Nanobody swaps against a DUF2853 family protein

The target is a DUF2853 family protein from Phyllobacteriaceae: MDDHLADIRRYDPTADAEAVERIVKYLGVALRNPRSVHIDPQESRQIARVRDKWCSGRLGCSDGEKCHLATEMAALAMDGDGEKRRVTFYYLVAKQLGRLEAL

The starting nanobody, numbered sequentially along its chain: QVQLQESGGGLVQAGGSLRLSCAASGRTQILFAMGWFRQAPGKEREFVTAIEVLSGDTNYADSVKGRFTISRDNAKNTAYLQMNSLKPEDTAVYYCAGSIRFGYIEPEQYNYWGQGTQVTVSS

Backbone model:
């Protein structure tokens, strides 16, 4: 869990390797594709997918406003970075929602 | 770009209650957590409690569990600290703080600080 954990710890120094491993497992083959290993938080279709499948689906957050805010706050936390890693974005969304332990 | 303003401090008898408020203004949507710290004369600033803005999860120092309650009014961007069963050892300057990083237990993890409000608990 080398590159992803280190990247996440730039935002959350307390990040747990097990949580990161579970996100890596969830994302699966998407991480092997150069076009999907990163995410563009300004691209509305990508963010809607995170909101619907990650927040509402896997993380079980039924509050649509919270899901929306969590994705916006994660994007703000990463603002100014160059390429943004999908694992890191998913981690920060889960952290914003307080749902890391649901992984 | 976040300003924090505490209010509600004062003098109170031991066993009494006091409610502190911390109003956040400016770019408050960047805050991950709002917390309260306190500093008694000659001591280090110590963590009291914090609330995560979005999740609502709370954390309390052992010395205040069961007596103090943190809450937040999202519409007003204001955190509250309800302090019950106050003891003379609770006497301190209480500081509101805001974190944009995901750590919020240590003072170094906080980016914005209020001016502090004095709480004095007499015997």
């Amino acid at each position: 869990m080398d590159d992803h954990l280190a990247d996440i710890r730039r935002y959350d120094p307390t990040a747990d390797a097990e949580a990161v491993e579970r996100i890596v497992k969830y994302l699966g083959v998407a991480l092997r594709n150069p076009r999907s290993v990163h995410i563009d938080p300004q691209e509305s279709r990508q963010i809607a997918r995170v909101r619907d499948k990650w927040c509402s689906g896997r993380l079980g957050c039924s509050d649509g406003e919270k899901c929306h805010l969590a994705t916006e706050m994660a994007a703000l936390a990463m603002d100014g970075d160059g390429e943004k890693r999908r694992v890191t974005f998913y981690y920060l969304v889960a952290k914003q929602l307080g749902r890391l332990e649901a992984l | 770009q976040v300003q924090l303003q505490e209010s509600g401090g004062g003098l109170v008898q031991a066993g009494g209650s006091l409610r502190l408020s911390c109003a956040a203004s400016g770019r408050t949507q960047i805050l991950f957590a709002m917390g309260w710290f306190r500093q008694a004369p000659g001591k280090e600033r110590e963590f009291v409690t914090a609330i995560e803005v979005l999740s609502g999860d709370t954390n309390y120092a052992d010395s205040v569990k069961g007596r103090f309650t943190i809450s937040r009014d999202n519409a007003k961007n204001t955190a509250y600290l309800q302090m019950n069963s106050l003891k003379p050892e609770d006497t301190a300057v209480y500081y509101c703080a805001g974190s944009i990083r995901f750590g919020y237990i240590e003072p170094e993890q906080y980016n914005y600080w209020g001016q502090g409000t004095q709480v004095t608990v007499s015997s």

All structures and binding effects here are model predictions, so experiments might show otherwise.

The starting binder, our first incumbent, has no reliable placement on the target, so its contacts are unknown. With glycine in place of its CDR3 residue Phe102, is predicted binding tightened or loosened?

Prediction: Loosened, by the look of it. The placement stays uncertain, though losing an aromatic ring and making the loop more flexible could both contribute.

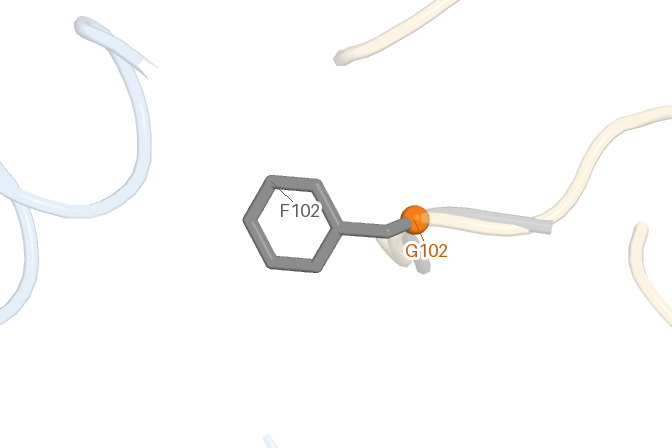
Glycine (orange) replaces Phe102 (gray), with the old binder laid onto the new pose and no target residue (blue in close-ups) near enough to draw. Only one of the repeated predictions is pictured each time, with dashes for its possible hydrogen bonds; only those that persist from model to model count as bonds in the text.

True or false: glycine in place of Gln109, a CDR3 residue with no known partner, would cost the binder some predicted binding.

Prediction: False; binding stays about level. Neither version docks convincingly, so this says little about the position. The incumbent stays.

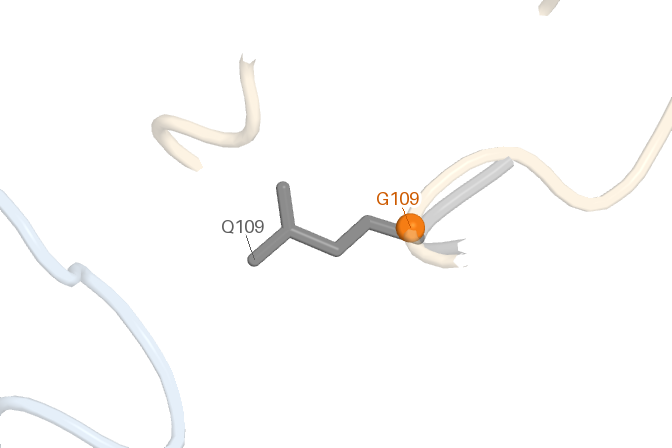
Glycine replaces Gln109, with the old binder laid onto the new pose and no target residue nearby.

Would valine in place of the binder's Arg101, also in CDR3 and without assigned contacts, be a gain or a loss for modelled binding?

Prediction: A loss. Valine lacks arginine's reach and charge, but no trustworthy pose shows whether either matters.

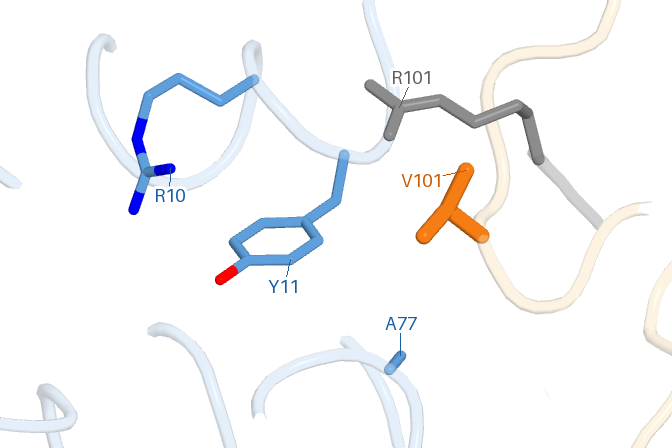
Valine replaces Arg101 near the target's Arg10, Tyr11 and Ala77.

If we introduced methionine in place of Ser55, whose contacts from CDR2 are likewise unknown, should we expect the binder to improve?

Prediction: No, expect a decline. A long, greasy side chain may fit poorly where a small polar one sat, though the docking remains unresolved.

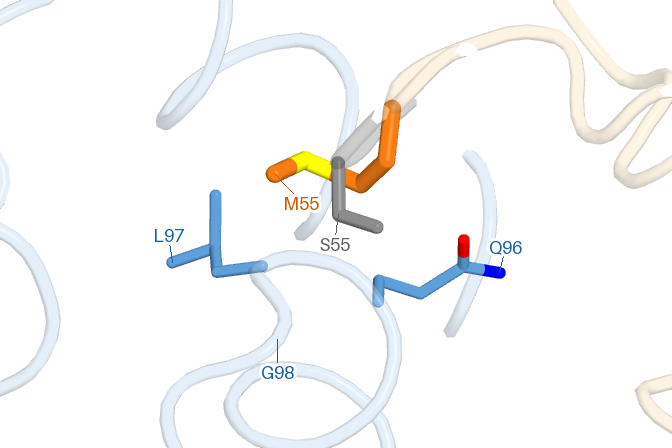
Methionine replaces Ser55 near the target's Gln96, Leu97 and Gly98.

Is threonine in place of the binder's Phe102, still without known partners, predicted to harm or help the complex?

Prediction: Harmful. No clear pose emerges, but threonine and glycine both remove the ring, which suggests that it is useful.

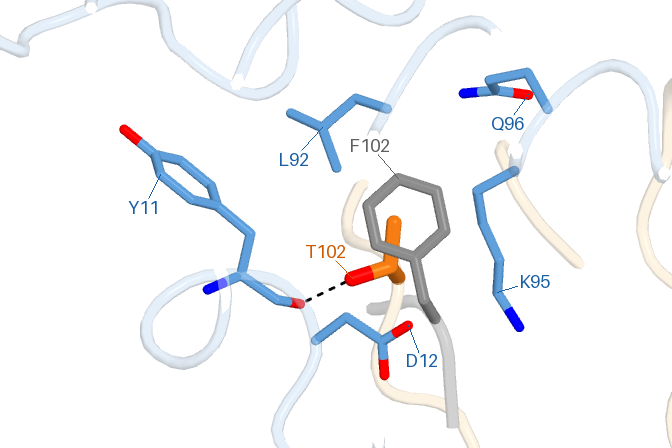
Threonine replaces Phe102 near the target's Tyr11, Asp12, Leu92, Lys95 and Gln96.

The binder's Leu31, in CDR1, has no established contacts either. With phenylalanine in its place, is modelled binding tightened or loosened?

Prediction: Seemingly neither. Enlarging this hydrophobic residue leaves the placement unsettled, and the starting design remains the incumbent.

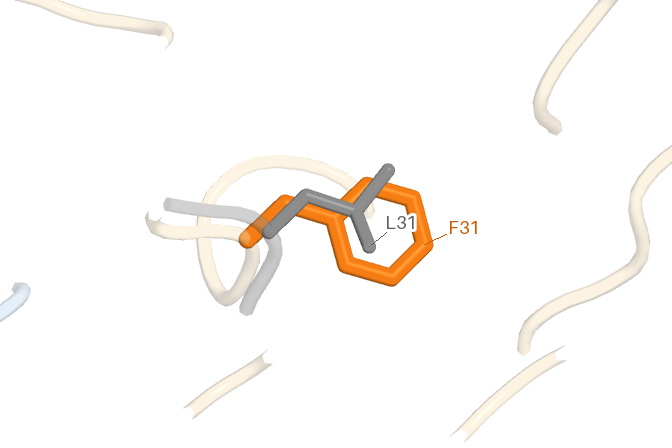
Phenylalanine replaces Leu31, with no target residue close enough to draw.

True or false: valine in place of Ala33, another CDR1 residue with no known partner, would cost the binder some predicted binding.

Prediction: False; it gains a great deal, and this design becomes the incumbent. The binder now takes a defined position, yet Val33 makes no consistent contact with the target. The effect is presumably indirect, perhaps because the branched side chain braces the binding loops.

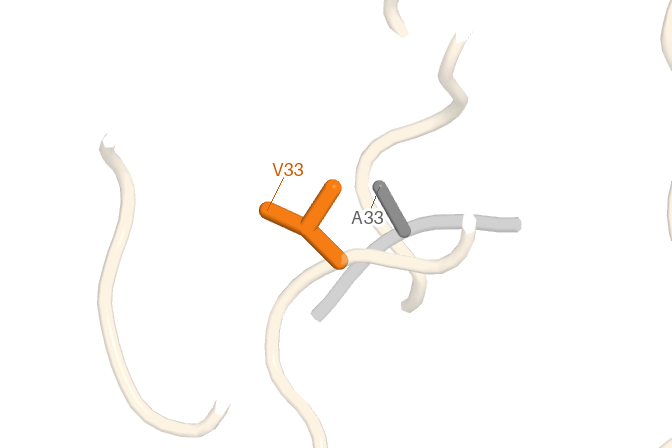
Valine replaces Ala33, with no target residue close enough to draw.

In the new incumbent, Phe102 lies against the target's Asp12, Leu92, Lys95 and Gln96, and its backbone hydrogen-bonds to that of the target's Tyr11. Would serine in place of Phe102 be a gain or a loss for computed binding?

Prediction: A large loss, and the pose becomes unreliable. Serine could form the same backbone bond, so the ring's broad packing surface is probably what is missed, as the glycine and threonine designs also suggest.

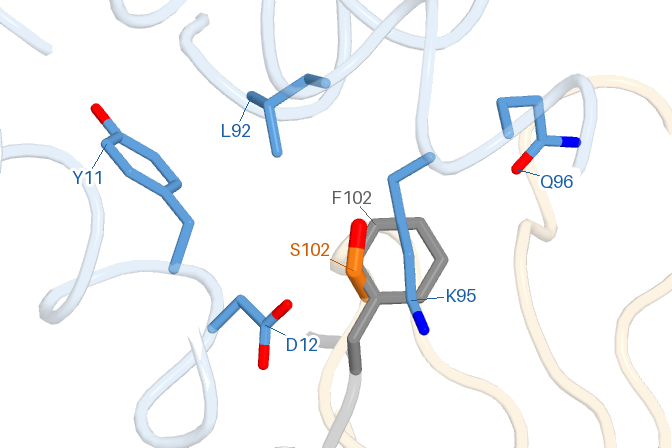
Serine replaces Phe102 beside the target's Tyr11, Asp12, Leu92, Lys95 and Gln96.

The binder's Leu54, in CDR2, nestles against the target's helical residues Lys66, Leu69, Ala70 and Gln96. If we introduced tyrosine in place of Leu54, should we expect improvement?

Prediction: No, expect a steep decline, with no dependable docking. The site likely suits a compact aliphatic group better than a long, rigid ring with a polar tip.

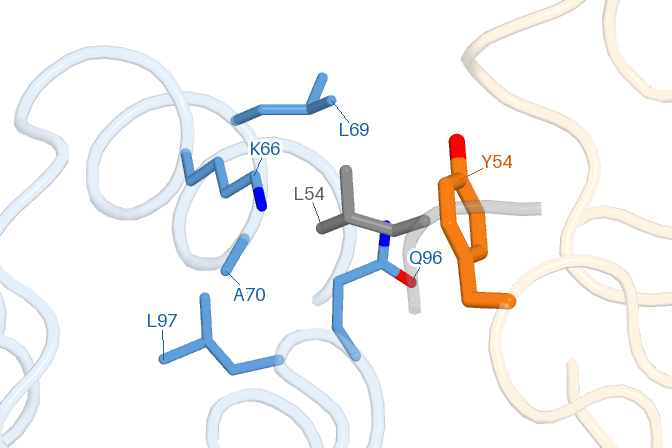
Tyrosine replaces Leu54 beside the target's Lys66, Leu69, Ala70, Gln96 and Leu97.

The binder's Phe32, in CDR1, rests on the target's Met73, Ala77 and Gln96. Is valine in place of Phe32 predicted to harm or help the complex?

Prediction: Harmful. Val32 only grazes Met73 and Gln96 and no longer reaches Ala77. The binder's Leu54 picks up contact with Met73, but that apparently cannot make up for the missing ring.

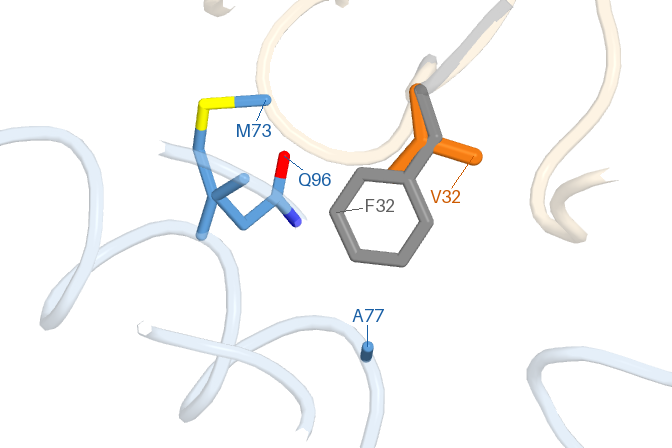
Valine replaces Phe32 beside the target's Met73, Ala77 and Gln96.

With tyrosine in place of the same Phe32, which covers the target's Met73, Ala77 and Gln96, is predicted binding tightened or loosened?

Prediction: Loosened, and sharply. Tyr32 keeps all three contacts and adds a hydrogen bond to the backbone of Met73, while the binder's Leu54 loses the target's Leu69. Accommodating the hydroxyl may shift the binder out of its fit. An extra hydrogen bond need not pay for disturbed packing.

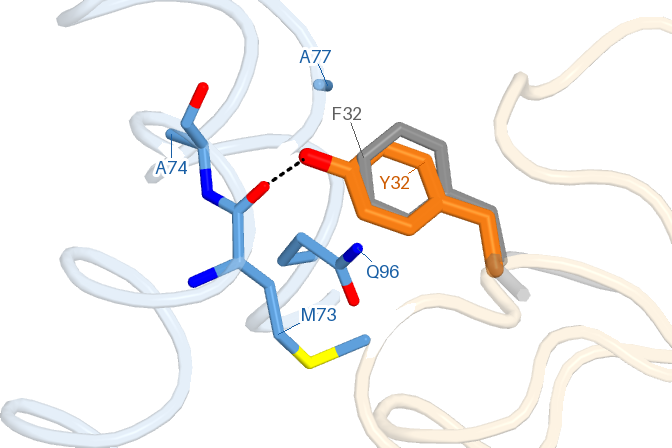
Tyrosine replaces Phe32 beside the target's Met73, Ala74, Ala77 and Gln96.

The binder's Arg27, in CDR1, just brushes the target's Leu76. True or false: isoleucine in place of Arg27 would cost some modelled binding.

Prediction: False; binding is roughly retained. Ile27 finds no lasting partner, so the position is probably peripheral. The swap is not carried forward.

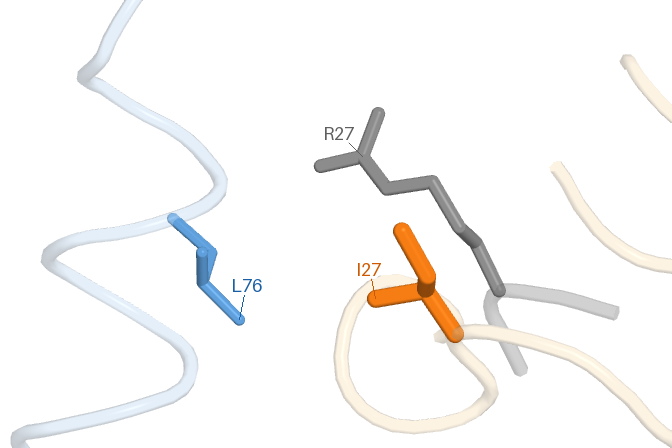
Isoleucine replaces Arg27 near the target's Leu76.

In CDR3, Phe102 pairs its backbone with the target's Tyr11 and contacts Asp12, Leu92, Lys95 and Gln96, while Gly103 skims the target's Pro13. Would arginine in place of Phe102, together with leucine in place of Gly103, be a gain or a loss for predicted binding?

Prediction: A large loss, leaving no credible pose. Arginine removes the ring and could put a positive charge near Lys95, while leucine may crowd the loop. Neither swap can be blamed alone.

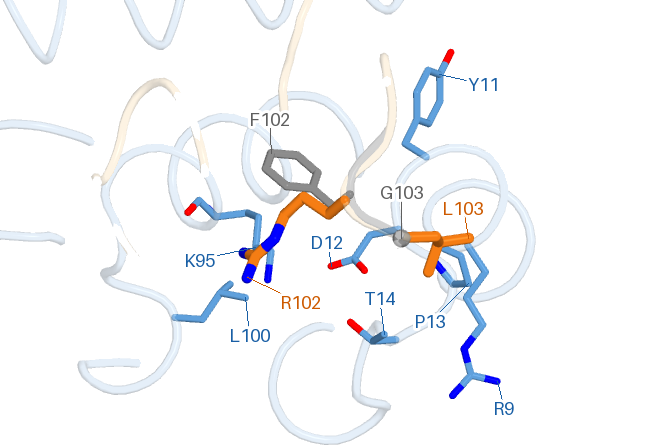
Arginine and leucine replace Phe102 and Gly103, with the variant laid onto the earlier pose near target residues including Tyr11, Asp12, Pro13 and Lys95.

The binder's Ser55 makes a backbone-to-backbone hydrogen bond with the target's Gln96. If we introduced leucine in place of Ser55, should we expect improvement?

Prediction: No, expect a severe decline and an uncertain placement. Two backbones this close probably leave little room for a bulky side chain, which would account for the methionine design too.

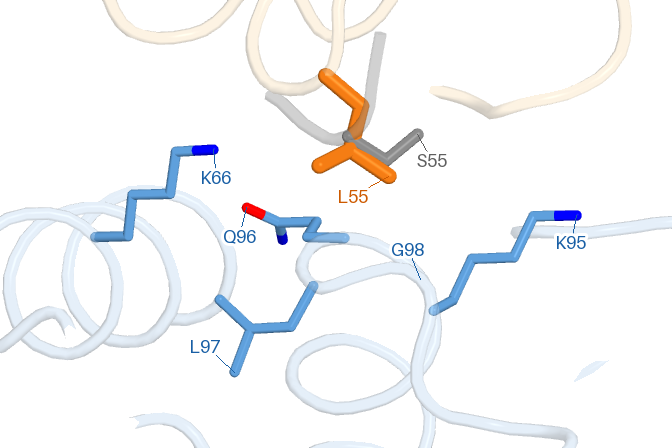
Leucine replaces Ser55 near the target's Lys66, Lys95, Gln96, Leu97 and Gly98.

The binder's Gln29, in CDR1, makes only glancing contact with the target's Met73 and Leu76. Is leucine in place of Gln29 predicted to harm or help the complex?

Prediction: Helpful, and this design becomes the incumbent. Leu29 settles onto the target's Glu72, Met73 and Leu76, a largely hydrophobic helix surface that likely prefers leucine to a polar amide. The gain comes even though the binder's Phe102 lets go of the target's Leu92 and Gln96.

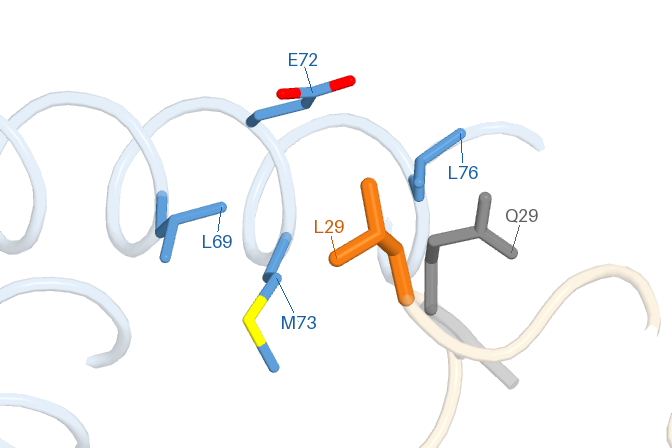
Leucine replaces Gln29 beside the target's Leu69, Glu72, Met73 and Leu76.

Neither Ile100 nor Gln109, both in the binder's CDR3, touches the target consistently. With valine in place of Ile100 and glycine in place of Gln109, is predicted binding tightened or loosened?

Prediction: Tightened, by the look of it, and both swaps are kept. Neither new residue holds a contact, but the binder's Tyr104 now leans on the target's Pro13, while its Arg101 loses a hydrogen bond to the backbone of the target's Arg10. CDR3 may have shifted subtly. Gly109 alone was neutral, but in the poorly docked starting design, so the credit cannot be divided.

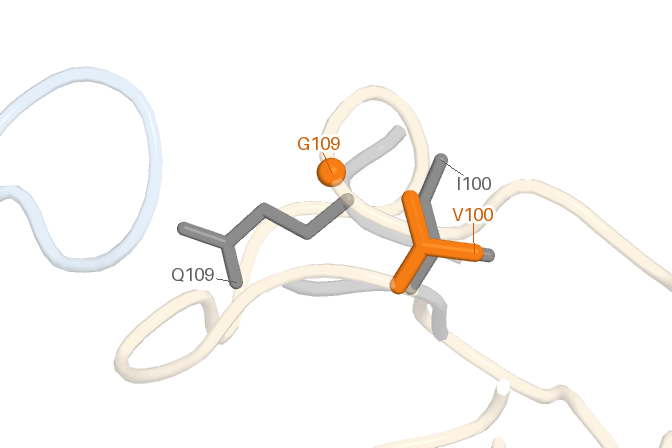
Valine and glycine replace Ile100 and Gln109, with no target residue close enough to draw.

This last incumbent is the best design overall. It carries Leu29, Val33, Val100 and Gly109, has a confidently modelled interface, and is predicted to bind far better than the start: QVQLQESGGGLVQAGGSLRLSCAASGRTLILFVMGWFRQAPGKEREFVTAIEVLSGDTNYADSVKGRFTISRDNAKNTAYLQMNSLKPEDTAVYYCAGSVRFGYIEPEGYNYWGQGTQVTVSS

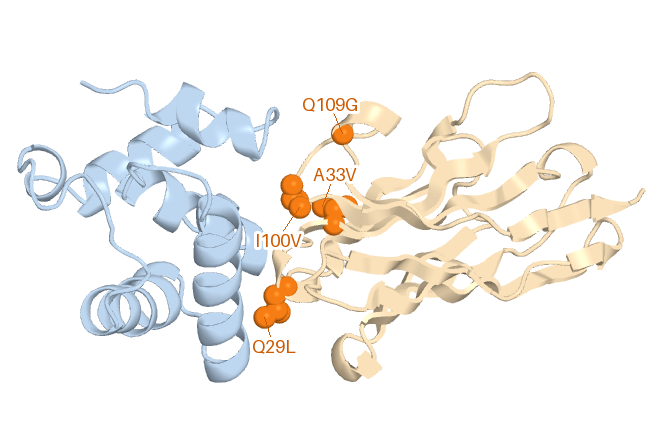
The final complex shows the target in pale blue and the binder in pale orange, with side chains that differ from the start as orange spheres.

For this target, the predictions favor well-fitted hydrophobic side chains along the helix from Lys66 to Ala77. The binder supplies Leu29 against Glu72, Met73 and Leu76, Phe32 against Met73 and Ala77, and Leu54 against Lys66, Leu69 and Ala70. The latter two also reach the target's Gln96, whose backbone pairs with the binder's small Ser55. The binder's Glu52, never varied, forms a salt bridge with the target's Lys95.

In CDR3, the predictions favor phenylalanine at 102, bonded through its backbone to the target's Tyr11 and packed against Asp12 and Lys95. It is flanked by the binder's Arg101 on Tyr11 and Tyr104 on Pro13. Away from direct contact, they favor valine at 33 and the pairing of Val100 with Gly109. The binder changes to avoid are removing the ring at 102 or 32, putting tyrosine at 32 or 54, adding hydrophobic bulk at 55 and, on weaker evidence, shortening Arg101 to valine.